Substitutions in a minibinder against an oyster NTR domain-containing protein

The target was an NTR domain-containing protein from Ostreidae.

Target sequence: MDGTCRTLTVFLILALCASTVYPCRCNCNDVCICDCEFPAPTNGCKADFSLRGAVLTEKVVTVKGLLKREYIVDVLQYYKKPKGVRHQVRLITPLHTASCGVPLKLGQIYVLSGKLTGKLFQTDQCQYNRLYSSVPIFQREHLFC

Starting binder sequence: MSPSMEAFLRYLLNVLLNEDSDGFDADDEQRQRLKQGLSDREYLALYRAARREKERARRRAQQ

Modelled complex:
């Protein structure tokens, strides 16, 4: 049983639920704590994809009934290229940083990594994501898989 | 501005003007050829130019 919090929980908890049957792991204010596995990745090579790309656009979309942030990313270089993908990709991340969402700045070049679910590139704060200019030159060879 | 850089600027502008639509599926190989030889600095300069042109187009549409 997953520990997903429900919306509108404060009033419902007071009125109906005083037991341990309804655990509130992912806080009762619709905010999940971003809890990443240790150790943090040092590159994207264990992910489904790893790439260096320019962030072109940003919008809010609905994915499986949840609001997400979508970036169009123009891939300058793949470090790990999944089969059947192109160099213009849609990258999905949780809408808010408190839910492990990754804020990216338009017109910047990032190293981005994550999972490929069908045609959707997905990432979050637990993946290897870095502004490319912030990666020391000595470490850039480590990005290759 | 060279013809290949102008073509890539048009590509970037088209992406920016269609950001609310579901897809832009340019020929991947042709797109890679247009990018070939661009430094990151040159790439971002073209992106900024495309951004400015998108803003000009938005202002003209509001007149």
């Amino acid at each position: 049983m997953d520990g997903t919090c429900r919306t509108l929980t404060v009033f419902l908890i007071l009125a109906l639920c005083a037991s341990t049957v309804y655990p509130c792991r992912c806080n009762c204010n619709d905010v999940c704590i971003c809890d990443c596995e240790f150790p943090a990745p040092t590159n994207g090579c264990k992910a489904d994809f790893s790439l260096r790309g320019a962030v072109l656009t940003e919008k809010v979309v609905t994915v499986k009934g949840l609001l997400k942030r979508e970036y169009i990313v123009d891939v300058l270089q793949y470090y790990k290229k999944p089969k059947g993908v192109r160099h213009q990709v849609r990258l999905i991340t949780p809408l808010h940083t408190a839910s492990c969402g990754v804020p990216l700045k338009l017109g910047q070049i990032y190293v981005l990594s994550g999972k490929l679910t069908g045609k959707l590139f997905q990432t979050d704060q637990c993946q290897y994501n870095r502004l490319y200019s912030s990666v020391p030159i000595f470490q850039r060879e480590h990005l290759f898989c | 501005m060279s013809p290949s850089m102008e073509a890539f600027l048009r590509y970037l502008l088209n992406v920016l003007l269609n950001e609310d639509s579901d897809g832009f599926d340019a020929d991947d190989e042709q797109r890679q050829r247009l990018k070939q030889g661009l430094s990151d600095r040159e790439y971002l300069a073209l992106y900024r130019a495309a951004r400015r042109e998108k803003e000009r187009a938005r202002r003209r549409a509001q007149q």

All structures and effects below came from computer predictions of the interface, not from measurement.

The first mutant, E19G/S21P, was predicted to bind more tightly than the starting design. In the loop after the binder's first helix, E19 had rested against target T57 and made a backbone hydrogen bond to target K59. Glycine gave these up, but P21 gained a backbone hydrogen bond to target R86, binder D20 engaged target R86 and Q88, and binder L16 met target L56. Flexible glycine and rigid proline may together have reshaped the loop. This mutant became the template, the best design so far and the base for further substitutions.

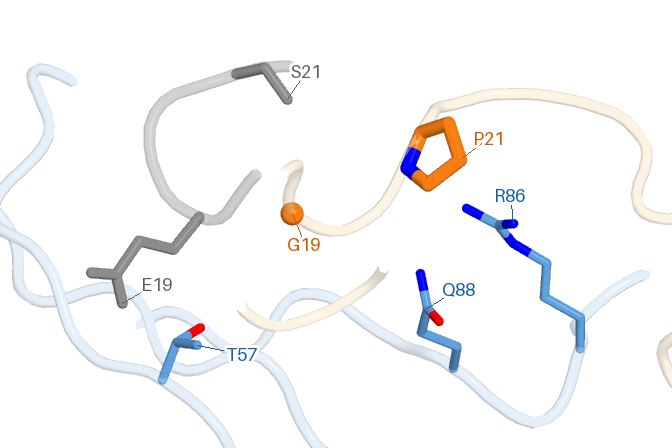
E19G/S21P is shown with target T57, R86 and Q88, with old side chains in gray, new ones in orange and target residues in blue. Dashes in these pictures mark polar contacts in a single prediction; a bond that most other predictions lack is treated as absent in the text.

Q32S/D40F had a strongly negative predicted effect. In helix 2, binder Q32 had hydrogen-bonded to the backbone of target V75 and L76, while D40 in helix 3 formed a salt bridge with target R52. The mutant could not be placed reliably. Serine may have been too short to reach, and phenylalanine offered no charge to pair with arginine.

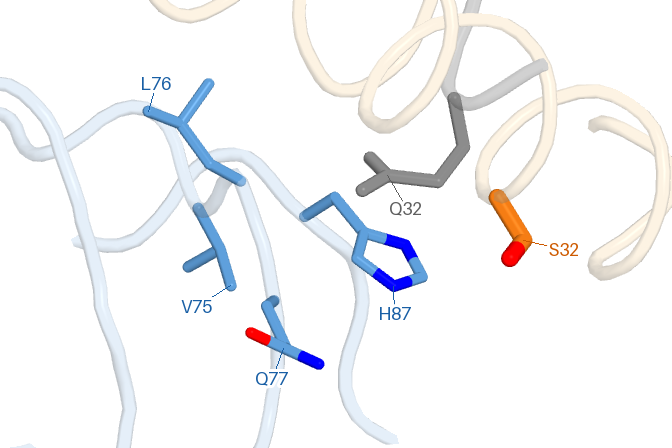
Q32S is overlaid on the template's pose beside target V75, L76, Q77 and H87.

E29N/Q32L was predicted to bind more weakly. Binder L32 still lay against target H87, but its hydrocarbon side chain could not make glutamine's hydrogen bonds. That was a plausible cost, although the substitution at 29 also removed a charge and a faint contact with target H87.

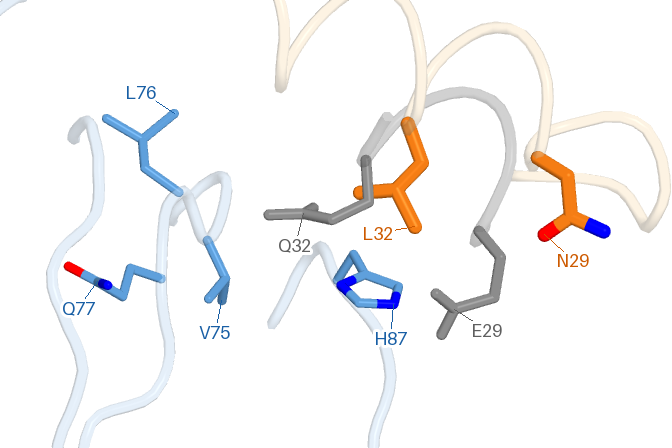
E29N/Q32L is shown with target V75, L76, Q77 and H87.

For E29L/R51A, the predicted effect was large and negative. No dependable binding arrangement emerged, yet binder E29 had only brushed target H87, and R51 in helix 3 had only grazed target L56 and L106. These marginal contacts did not explain the loss.

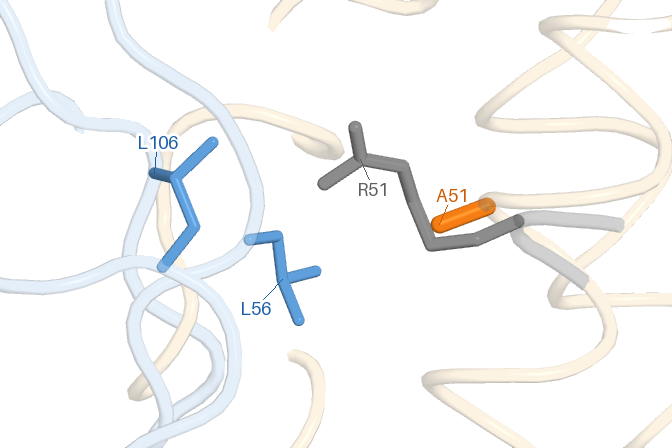
R51A is overlaid on the template's pose beside target L56 and L106.

D28E/Y43R was predicted to bind much more weakly. Binder D28 in helix 2 had hydrogen-bonded to both the backbone and side chain of target H87. Binder Y43 in helix 3 had covered target A54, D74 and L76 and hydrogen-bonded to that aspartate. The mutant's placement was uncertain, but a longer acid could have spoiled the first geometry, and arginine probably suited the partly nonpolar patch poorly.

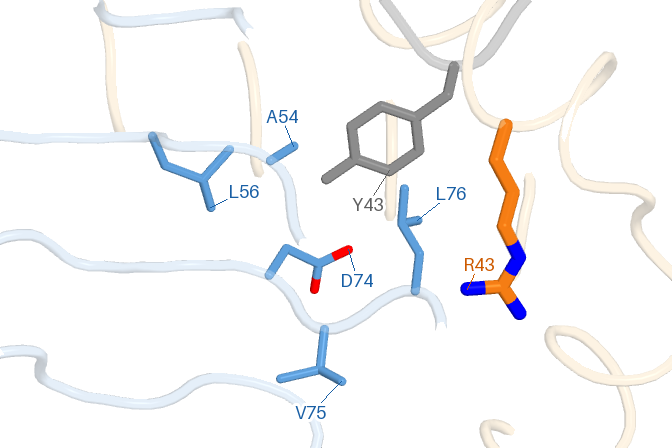
Y43R is shown with target A54, L56, D74, V75 and L76.

G23A/D25G left predicted binding essentially unchanged, and the template was kept. Both binder loop residues had merely skimmed target R86. Binder D20 lost its bonds to target R86 and Q88 while other loop contacts appeared, suggesting that this loop had interchangeable ways to meet the target.

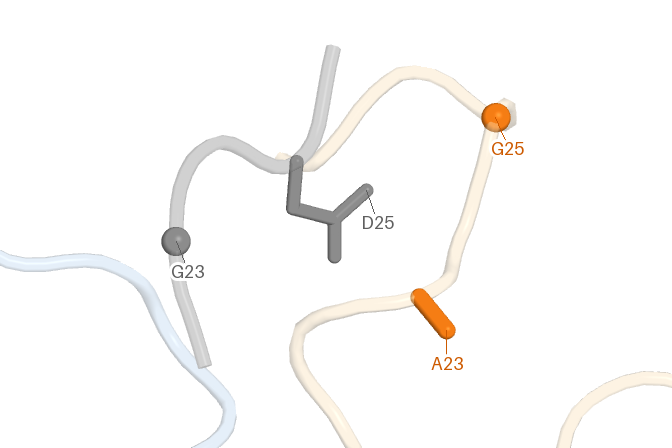
G23A/D25G is shown with the template overlaid on the new pose and no target residue near enough to draw.

The predicted effect of L16K/D22Y was negative. In helix 1, lysine traded leucine's nonpolar contact with target L56 for a hydrogen bond to its backbone. In the loop, tyrosine gave up the salt bridge from binder D22 to target R90 and scarcely reached target Q88 and V89. Either exchange could have been responsible.

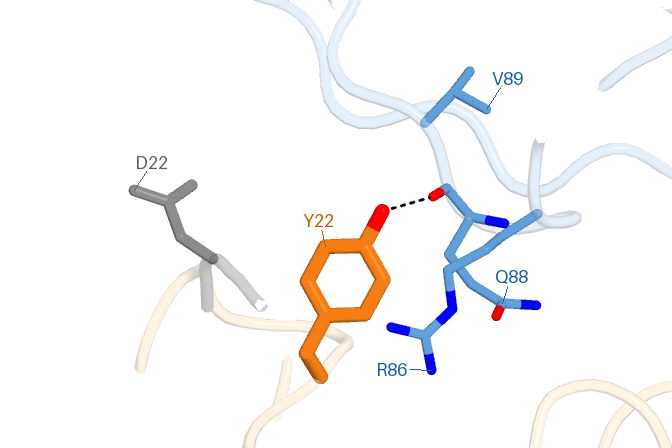
D22Y is shown with target R86, Q88 and V89, with the template overlaid on the new pose.

Y11R/D25Q was predicted to bind more weakly. Binder Y11 in helix 1 had hydrogen-bonded to target D74 and Q88, whereas arginine found no lasting partner despite the nearby acid. Binder Q25 gained a hydrogen bond to target R86, so losing the tyrosine seemed the likelier cause.

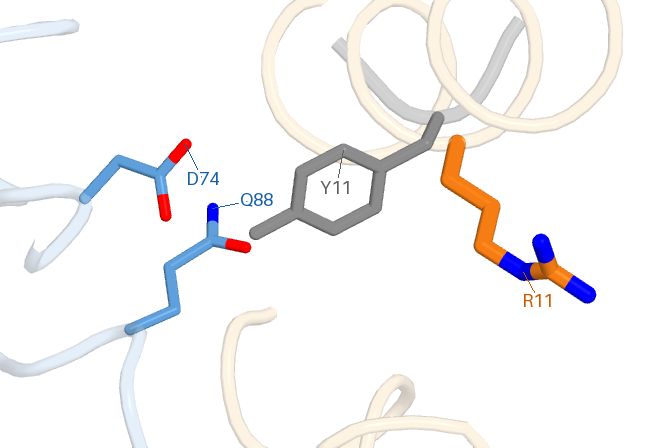
Y11R is shown with target D74 and Q88.

With K35F/Y47H, the predicted effect was strongly negative. Binder K35 in helix 2 had formed a salt bridge with target D74 and a hydrogen bond to the backbone of target V75, neither possible for a phenylalanine side chain. Binder Y47 in helix 3 had lain against target L56 and G107 and bonded to the former's backbone, a reach histidine may have lacked. The modelled complex was too uncertain to reveal new contacts.

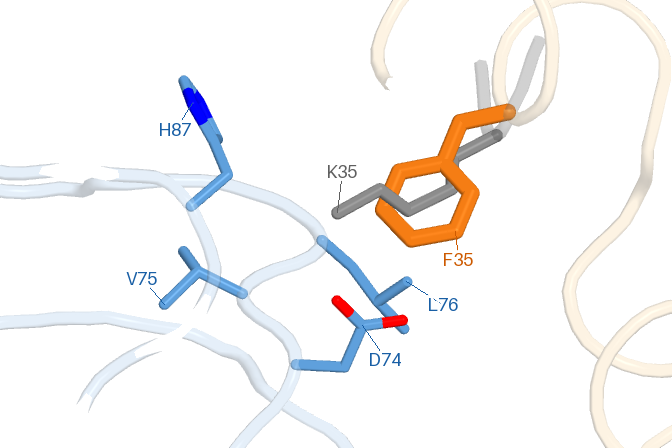
K35F is shown with target D74, V75, L76 and H87.

D28Q/K35A was predicted to bind far more weakly. Binder Q28 kept the hydrogen bond to the backbone of target H87 but lost the one to its side chain, and A35 retained none of lysine's contacts. Both positions had now been changed in two poor mutants, suggesting that their polar contacts mattered, though neither was tested alone.

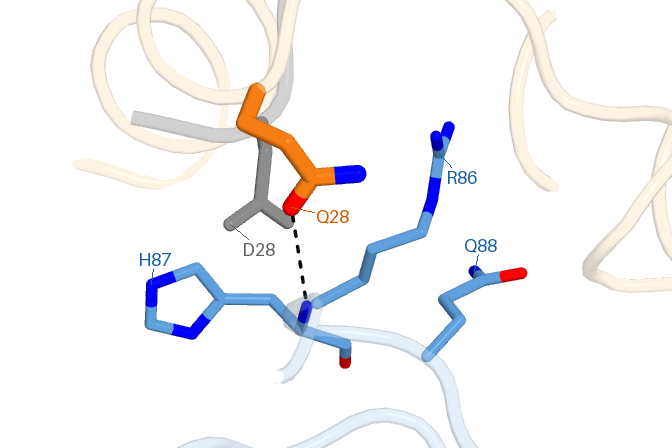
D28Q is shown with target R86, H87 and Q88.

G19R/E29M produced a large negative predicted effect. Binder G19 and E29 had made only glancing contacts with target Q88 and H87, respectively, and the mutant had no trustworthy placement, so contacts offered no explanation. Every mutant replacing E29 had fared worse, hinting at an indirect role, but each carried a second substitution.

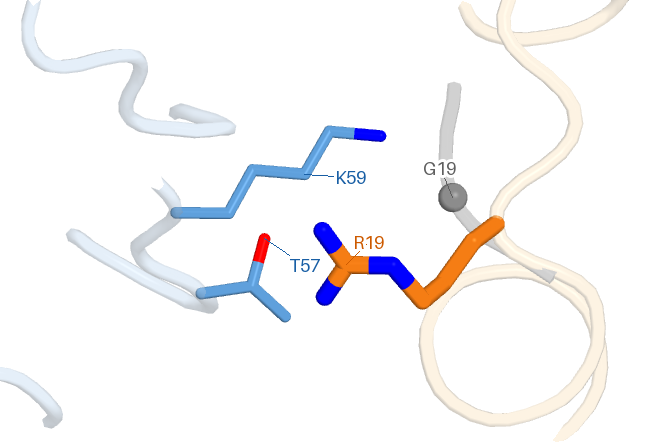
G19R is overlaid on the template's pose beside target T57 and K59.

F8T/Q30E was predicted to bind more tightly and became the template. Binder F8 in helix 1 had hardly reached target D74, and neither T8 nor either residue at position 30 in helix 2 held a steady contact. The benefit was probably indirect: binder Y11 settled against target L56, and binder R31 regained a salt bridge with target D74 seen in the starting design. Meanwhile, binder L16 loosened from target L56, and binder D20 lost its bonds to target R86 and Q88.

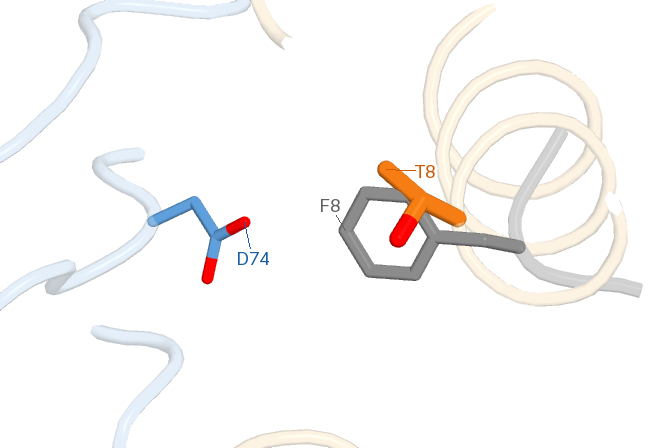
F8T is shown with target D74.

R10D/R31L had a negative predicted effect relative to this template. Binder position 10 made no stable contact before or after, while leucine at 31 removed the salt bridge to target D74. Binder Y11 also lost packing against target L56 and Q88. The missing salt bridge was the simplest explanation, though the charge reversal at 10 may have contributed.

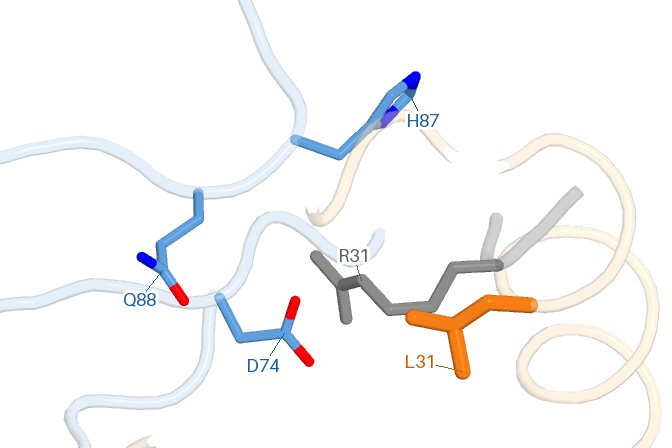
R31L is shown with target D74, H87 and Q88.

L16I/A26G was predicted to bind about as tightly as the template and was not carried forward. Isoleucine lost only faint contacts with target L56 and T57, and G26 in the binder loop brushed target R86 just as alanine had.

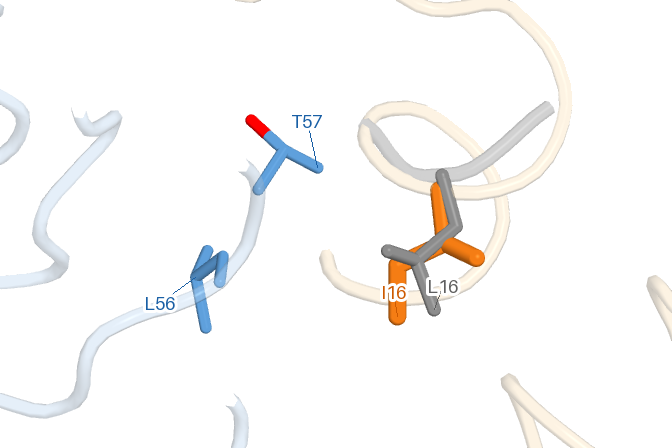
L16I is shown with target L56 and T57.

L12A/Y43I was predicted to bind much more weakly. Alanine in helix 1 no longer reached target L56. Isoleucine kept tyrosine's contact with target L76 but lost those with target A54 and D74, including the hydrogen bond. Binder Y11, R31 and Y47 also lost polar bonds, so the smaller side chains may have shifted the whole interface.

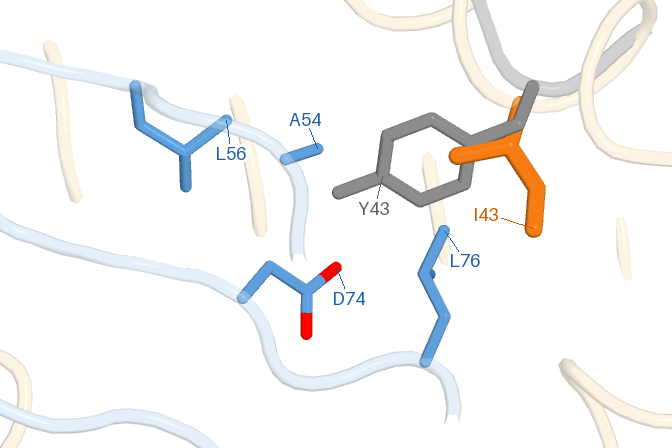
Y43I is shown with target A54, L56, D74 and L76.

The predicted effect of L16I/R51K was roughly neutral, and the template stayed. Both binder positions lost only slight contacts around target L56. Lysine preserved the positive charge at 51, which might explain why this mutant was tolerated when E29L/R51A was not, although the accompanying substitutions differed.

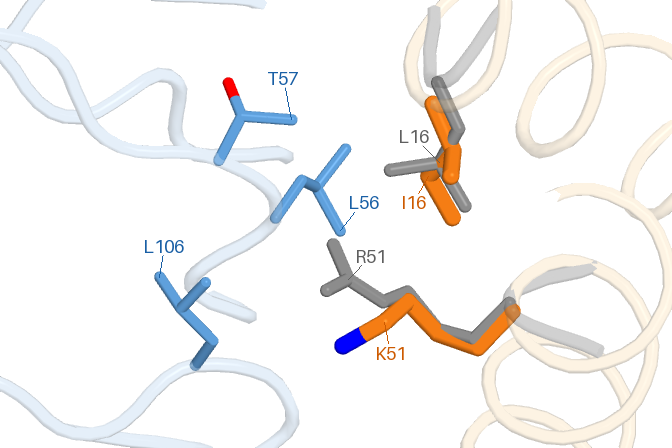
L16I/R51K is shown with target L56, T57 and L106.

The best design overall carried F8T/E19G/S21P/Q30E and was predicted to bind far more tightly than the starting design, with a confidently modelled interface.

Final binder sequence: MSPSMEATLRYLLNVLLNGDPDGFDADDEERQRLKQGLSDREYLALYRAARREKERARRRAQQ

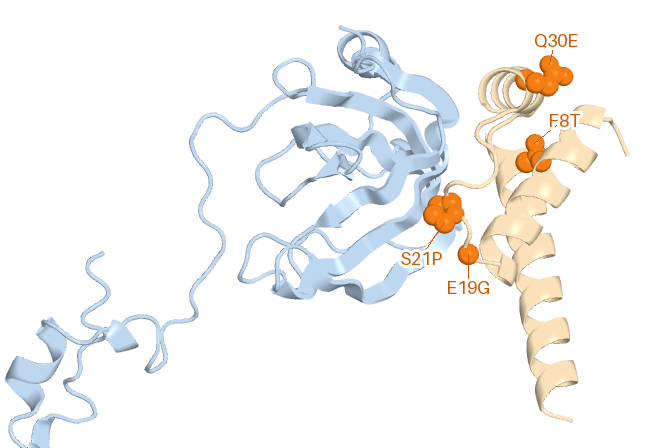
The final complex is shown with the target in pale blue, the binder in pale orange and the F8T/E19G/S21P/Q30E side chains as orange spheres.

The predictions favored a binder that covered the target's strands with large side chains and matched nearby charges. Binder Y11, Y43 and Y47 combined ring packing with hydrogen bonds to target Q88, D74 and the L56 backbone, respectively. Nonpolar binder L12 and V15 covered target L56, and binder L44 covered target I109. Positive side chains at binder 31 and 35 suited target D74, and an acid at 40 suited target R52. A short aspartate at binder 28 bonded to target H87, while glutamine at 32 reached the target backbone.

Because substitutions came in pairs, these individual roles remained inferences. The predictions disfavored replacing the tyrosines, removing the helices' salt bridges, or altering binder D28, Q32 and possibly E29. They favored keeping that core and adjusting its surroundings, with glycine and proline at 19 and 21 and threonine and glutamate at 8 and 30, although sparse contact alone did not make a position safe to change.